The target was deazaflavin-dependent nitroreductase from Actinomycetes.

Target sequence: MSEPRTSNPRPPRYLKQMNKVVVAVGKLGIPVGPAMVLTVPGRKTGTPRSTPMTPFVVHGEMYAVAGYPGAHWALNARAAGTGTLTRGRKSRPVKITELTVDEARPVLREFPVQVPVGVKFAKSSGMVTEGTPDEFESLAGRLAVFRFDPLG

Starting minibinder sequence: DKLIEFALKQFKGLKNPKDRKKWREETFEEIALLAMKSQMVDDVDDDDDEKAIIKTVKKSVPKIKKEVKKKLGLDIDDEEAALVFLDYLQ

This is the structural model for those sequences.
Amino acid sequence: MSEPRTSNPRPPRYLKQMNKVVVAVGKLGIPVGPAMVLTVPGRKTGTPRSTPMTPFVVHGEMYAVAGYPGAHWALNARAAGTGTLTRGRKSRPVKITELTVDEARPVLREFPVQVPVGVKFAKSSGMVTEGTPDEFESLAGRLAVFRFDPLG
Amino acid sequence: DKLIEFALKQFKGLKNPKDRKKWREETFEEIALLAMKSQMVDDVDDDDDEKAIIKTVKKSVPKIKKEVKKKLGLDIDDEEAALVFLDYLQ
């Protein structure tokens, strides 16, 4: 499914600019809350592409969830298999592994506990109603889930 | 300038560190939600204005901190200055 379920909310006038500013803040080394910036080569050009995200930890492993498999950062990450995670002035290379549906289920159950803003996003987009662990687990196969491992 | 006026208005009510911490958390959540919506609805393309945006942020963050200290006597950090800049854009 490549589009939102019910309706596509109209973004604020500066939404595209805001996302670029968030990345710029990260590239200047200014830490903002738990946010990180993932940088991967673009599939078509190889040119570095940067995306803000809020990775989370489950049993010592770091993960991130894309809203759906068609998100450009997820497609680029899947193709590259490696990237760089940056928070503030600290950057580290990572291996990027997309989880299978079975692997994603327990991770998605933890997502609403670990990433409250992701719950707000999922509710506003109509993917869940209450935002319970059971609801997120049921989205396995519809939400791409990636694990980040240190390279080295 | 309108950004500085906005920042001064916001921080005038946030001199208490506890209130400022709560404001940081709430503002981050609002910005993150909008950023997630932008990525899903309007796939991010790479364009030529990235350098200009970095330059603007690099100038704006210290300017906000300087003016807030000058006008309100408040020492805010880079995160707080960046957050108010982002809040201004929404």

All structures and binding outcomes described here were predictions, with no experimental measurements behind them.

The first design put tyrosine in place of Leu86, a residue of binder helix 4 that lay against target Met18, Val21 and Val22. The change was predicted to be strongly deleterious, and the starting design remained the current lead. Of those partners, tyrosine kept only Met18. Its rigid ring and polar hydroxyl probably fitted this nonpolar patch poorly.

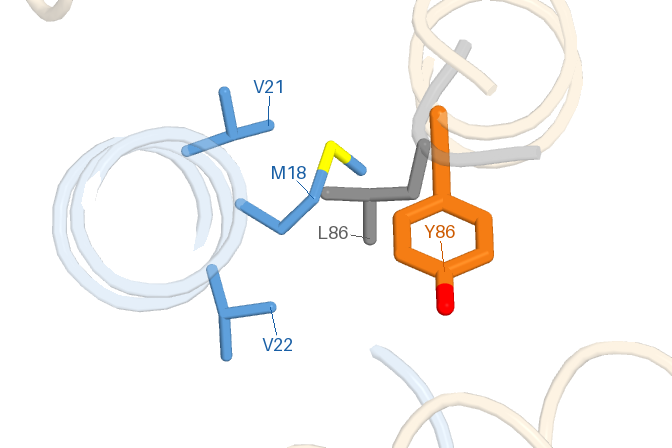
Tyrosine (orange) in place of binder Leu86 (gray), with target Met18, Val21 and Val22 in blue. Dashes in these pictures mark polar contacts in a single prediction; the discussion ignores those that don't recur across predictions.

The second design combined arginine in place of Gln39, in helix 2, with proline in place of Phe85, in helix 4. The glutamine had hydrogen-bonded to the backbone of target Pro52, and the phenylalanine had touched target Val21. The modelled interface deteriorated sharply, and both changes were dropped. Arginine kept the hydrogen bond and reached target Thr51, whereas proline found no lasting contact. Proline may have disturbed its helix, but the two effects could not be separated.

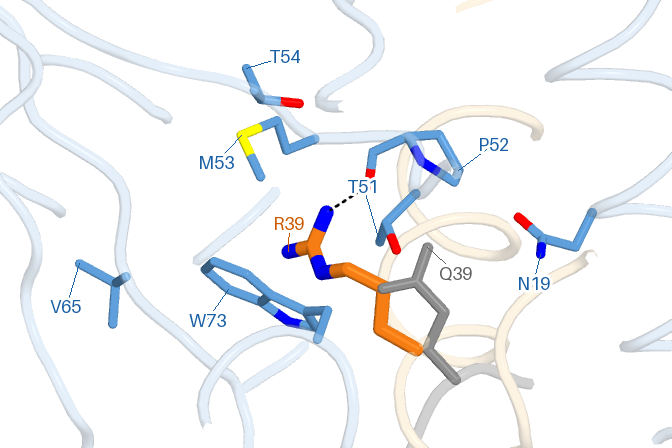
Arginine in place of binder Gln39, near target Thr51, Pro52 and Trp73.

Next came serine in place of Ile53, which rested on target Lys20 and Val21 from binder helix 3. This was predicted to be neutral and was not retained. Serine touched the same residues, although binder Asp49 lost its salt bridge to Lys20. A large hydrophobic side chain seemed unnecessary here.

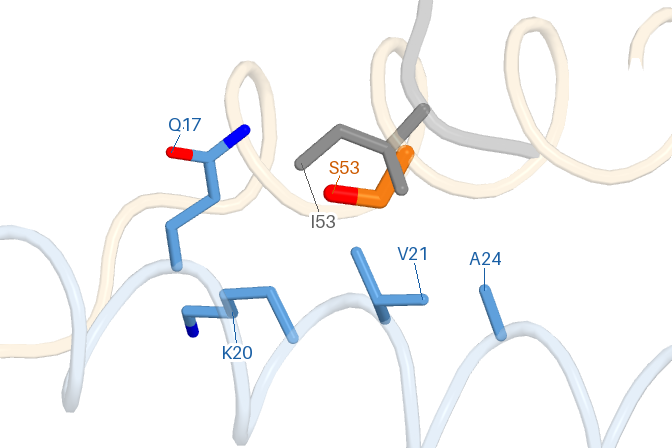
Serine in place of binder Ile53, beside target Lys20 and Val21.

Arginine in place of Gln39, the partner of target Pro52, was then paired with tryptophan in place of Ala82, a helix 4 residue lying on target Val25. The pair was computed to be highly unfavorable and was discarded. No reliable binding arrangement emerged, so new contacts could not be assigned. Tryptophan may have overfilled the alanine's space, though arginine could also have contributed.

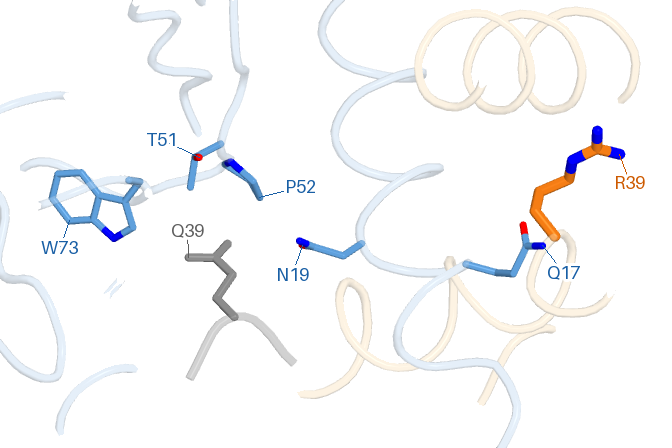
Arginine in place of binder Gln39, overlaid on the earlier design's pose near target Asn19, Thr51 and Pro52.

The fifth design had arginine in place of Ser38, which touched target Leu15 from helix 2. Predicted affinity was essentially unchanged, and the current lead stood. Arginine lay against target Lys16 and hydrogen-bonded to its backbone, while binder Leu34 and Leu86 lost contact with target Leu15 and Val22, respectively. The gains and losses may have cancelled.

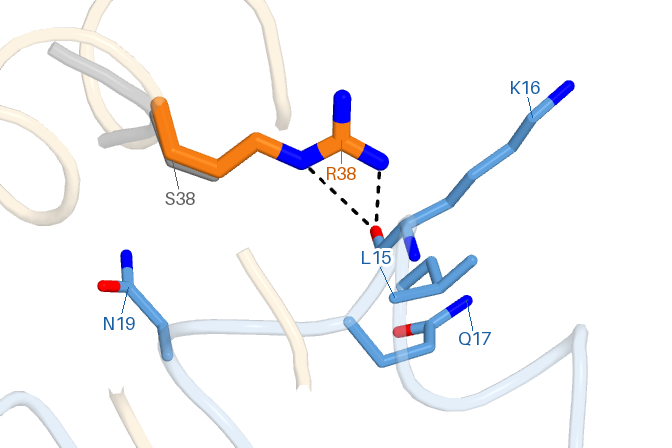
Arginine in place of binder Ser38, beside target Leu15 and Lys16.

Also in helix 2, alanine in place of Leu33 shortened a side chain that had met target Lys120 and Phe121. The change was computed to be unfavorable and was set aside. Alanine only grazed target Val117, and binder Met40 lost its backbone hydrogen bond to target Tyr68. Leucine's reach was probably needed to cover the aromatic ring and the lysine's hydrocarbon stem.

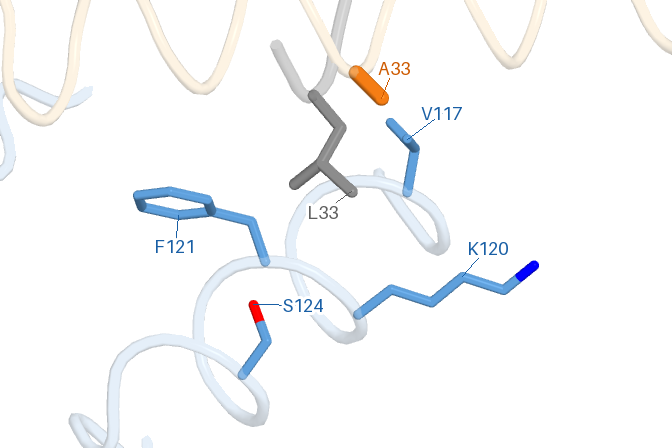
Alanine in place of binder Leu33, with target Val117, Lys120 and Phe121.

One helical turn along, leucine was tried in place of Met36, which contacted target Gly118 and Phe121. Predicted affinity decreased, so methionine stayed. Leucine kept Gly118 but exchanged Phe121 for target Phe111, and the salt bridge from binder Glu29 to target Lys120 disappeared. The branched side chain may have altered how the helix was seated.

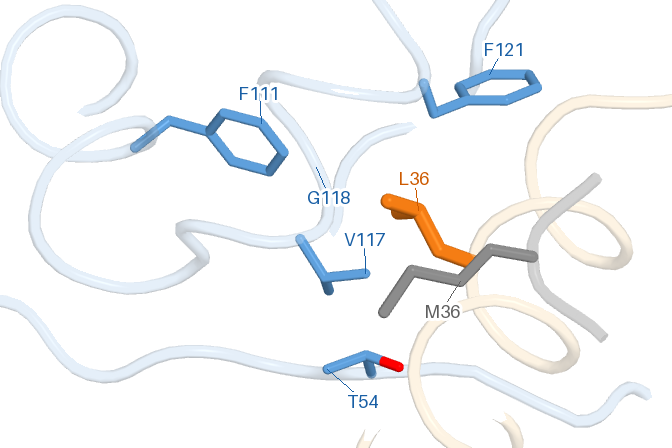
Leucine in place of binder Met36, with the old binder overlaid on the new pose near target Phe111, Gly118 and Phe121.

The eighth design put methionine in place of Ile54, a helix 3 residue resting on target Ala24 and Leu28. The modelled interface held about level, and isoleucine was kept. Methionine retained both partners and added target Lys27, while binder Ala82 lost contact with target Val25. Either nonpolar side chain appeared to serve.

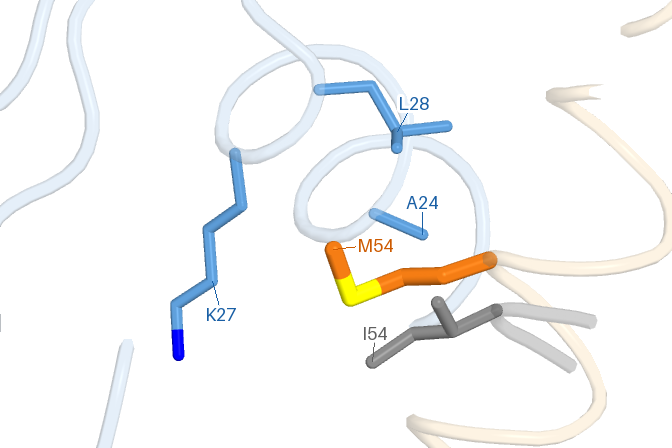
Methionine in place of binder Ile54, beside target Ala24, Lys27 and Leu28.

Next was glutamate in place of Met40, a helix 2 residue that touched target Tyr68 and Phe121 and hydrogen-bonded to Tyr68 through its own backbone. The modelled interface improved, and this design became the current lead. Glutamate lay against Tyr68 and hydrogen-bonded to it, while binder Gln39 gained a bond to the backbone of target Gly67 and binder Leu33 reached target Val117. A carboxylate can accept a hydrogen bond from a tyrosine hydroxyl, which may explain why it suited this spot even without the Phe121 contact.

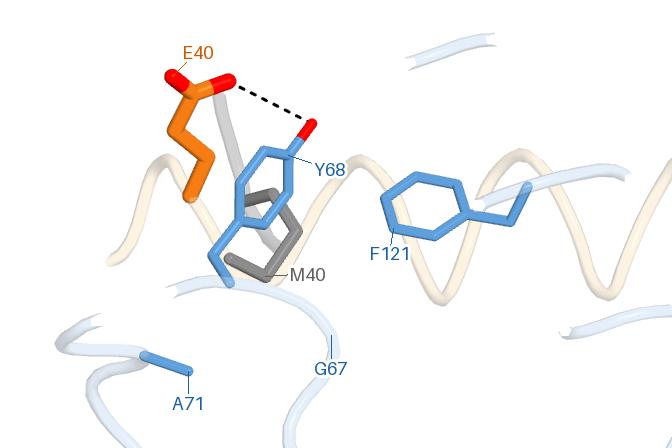
Glutamate in place of binder Met40, near target Gly67, Tyr68 and Phe121.

The tenth design added methionine in place of Leu86, which in the current lead touched target Val21 and Val22. Predicted affinity increased, and the change was carried forward alongside Glu40. Methionine kept both valines and also reached target Met18, Val25 and Val32. Its flexible, unbranched chain could probably follow a hydrophobic surface that leucine covered only partly and that the stiff tyrosine ring had not matched.

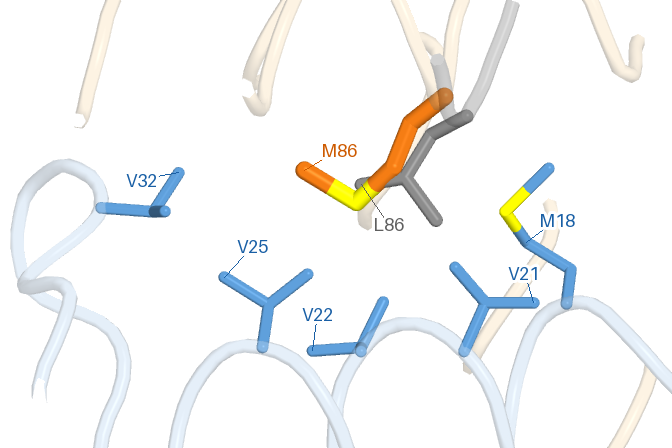
Methionine in place of binder Leu86, among target Met18, Val21, Val22, Val25 and Val32.

Serine was then tried in place of binder Ala35, in helix 2, which only brushed target Met18, Asn19, Val22 and Pro52. The change was predicted to be neutral and was not adopted. Serine hydrogen-bonded to Asn19, but binder Ser38 lost contact with that residue. The new bond may have done little more than repay the cost of removing water from the hydroxyl.

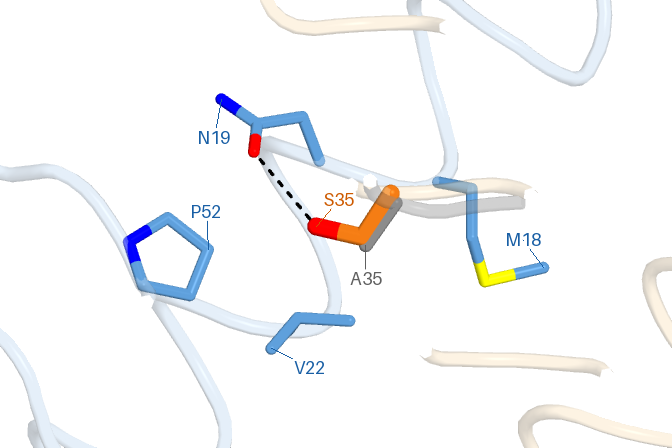
Serine in place of binder Ala35, near target Met18, Asn19, Val22 and Pro52.

The twelfth design combined tyrosine in place of Phe28, in helix 2, with glutamate in place of Asp49, in helix 3. Phenylalanine had lain on target loop residues Val32, Pro34 and Ala35, and aspartate now made only glancing contact with target Gln17 and Lys20. Predicted affinity stayed about the same, leaving the current lead in place. Tyrosine traded target Ala35 for Gly33, glutamate remained peripheral, and binder Gln39 gained a hydrogen bond to target Thr51. Both changes were conservative, which probably limited their effect.

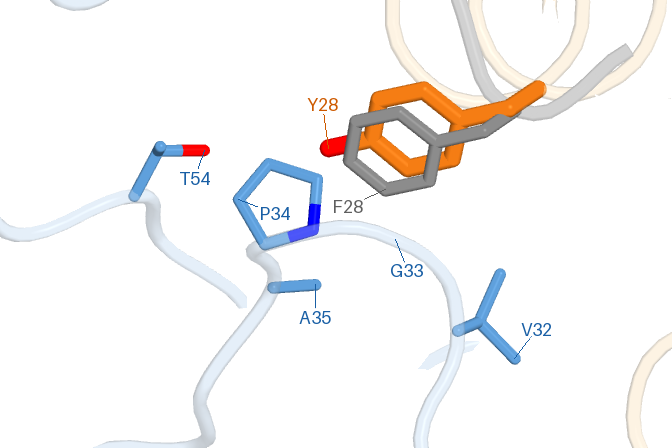
Tyrosine in place of binder Phe28, beside target Val32, Gly33, Pro34 and Ala35.

Alanine in place of Glu79 followed. This helix 4 glutamate had touched target Pro31 and Val32 and hydrogen-bonded to the backbone of target Gly33. The change was predicted to be deleterious and was rejected. Alanine merely skimmed target Ile30, Pro31 and Val32. A methyl group cannot form that hydrogen bond, so the binder probably lost an anchor on this loop.

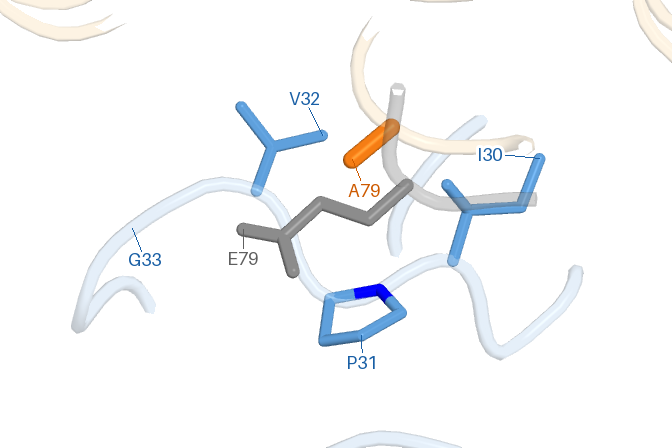
Alanine in place of binder Glu79, near target Ile30, Pro31, Val32 and Gly33.

The fourteenth design had tryptophan in place of binder Ala35 and asparagine in place of Val44. The alanine still made only faint contact with target Met18, Asn19, Val22 and Pro52, and the valine, in a binder loop, had no consistent partner. The pair was computed to be favorable, and both changes entered the current lead. Tryptophan settled against all four residues and also target Ala35, Met53 and Thr54, whereas asparagine scarcely reached target Lys20 and Arg49. The indole ring plausibly filled a hollow that alanine and serine had left open, although neither change was tested alone.

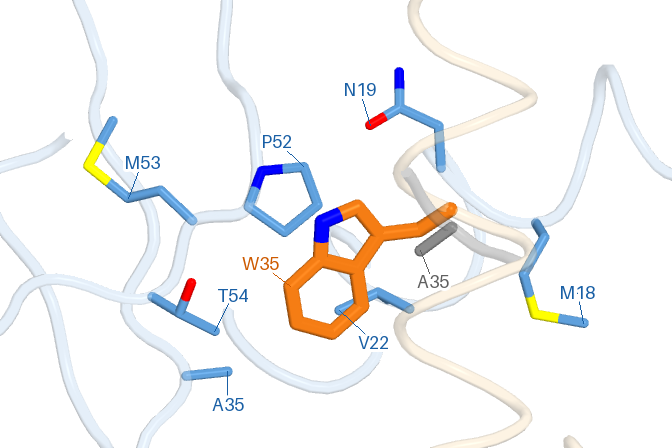
Tryptophan in place of binder Ala35, among target Met18, Asn19, Val22, Pro52, Met53 and Thr54.

Tyrosine in place of Phe28 was then paired with phenylalanine in place of Glu50. Binder Phe28 lay along target Val32 through Ala35, and Glu50, in helix 3, formed a salt bridge with target Lys27. The combination was predicted to be neutral and was not kept. Tyrosine again gave up target Ala35, while the new phenylalanine rested on target Val23, Ala24 and Lys27. Nonpolar contact may have made up for the missing salt bridge.

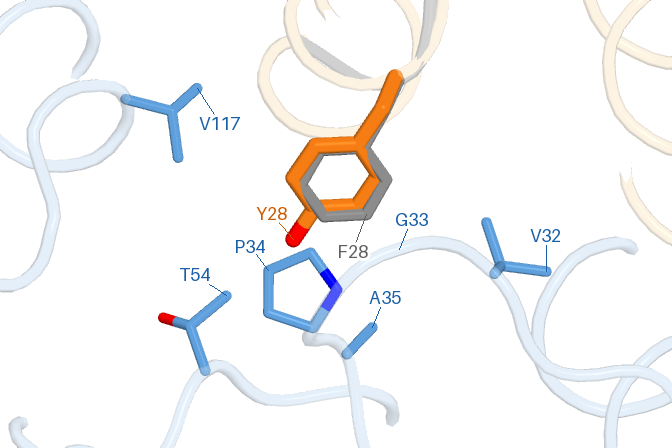
Tyrosine in place of binder Phe28, with target Val32, Gly33, Pro34 and Ala35.

The best design overall was the fourteenth, carrying tryptophan in place of Ala35, glutamate in place of Met40, asparagine in place of Val44 and methionine in place of Leu86. It was computed to be far more favorable than the starting design, and its interface was modelled with confidence.

Final minibinder sequence: DKLIEFALKQFKGLKNPKDRKKWREETFEEIALLWMKSQEVDDNDDDDDEKAIIKTVKKSVPKIKKEVKKKLGLDIDDEEAALVFMDYLQ

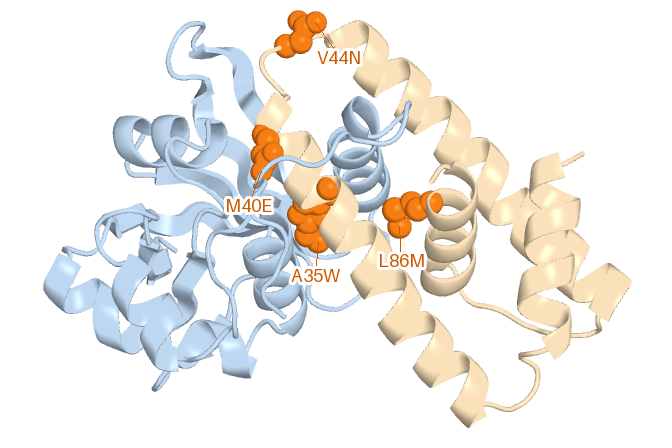
The final complex, with the target in pale blue, the binder in pale orange and the side chains that differ from the start as orange spheres.

For this target, the predictions favored a broad hydrophobic interface edged with polar contacts. In binder helix 4, flexible methionine at position 86 best covered target Met18 and the nearby valines, while Glu79 held the backbone of target Gly33. Helix 2 supplied an aromatic ring at position 28 for the same target loop, Leu33 and Met36 for target Phe121, and a bulky Trp35, introduced together with Asn44, between target Met18 and Pro52. Its polar Gln39 and Glu40 hydrogen-bonded to target Thr51, Pro52 and Tyr68. Helix 3 appeared more tolerant at the positions tried.

The predictions argued against tyrosine at binder position 86, leucine at 36, and truncation to alanine at 33 or 79. They also strongly disfavored arginine at 39 combined with either proline at 85 or tryptophan at 82, without showing which member of each pair was responsible.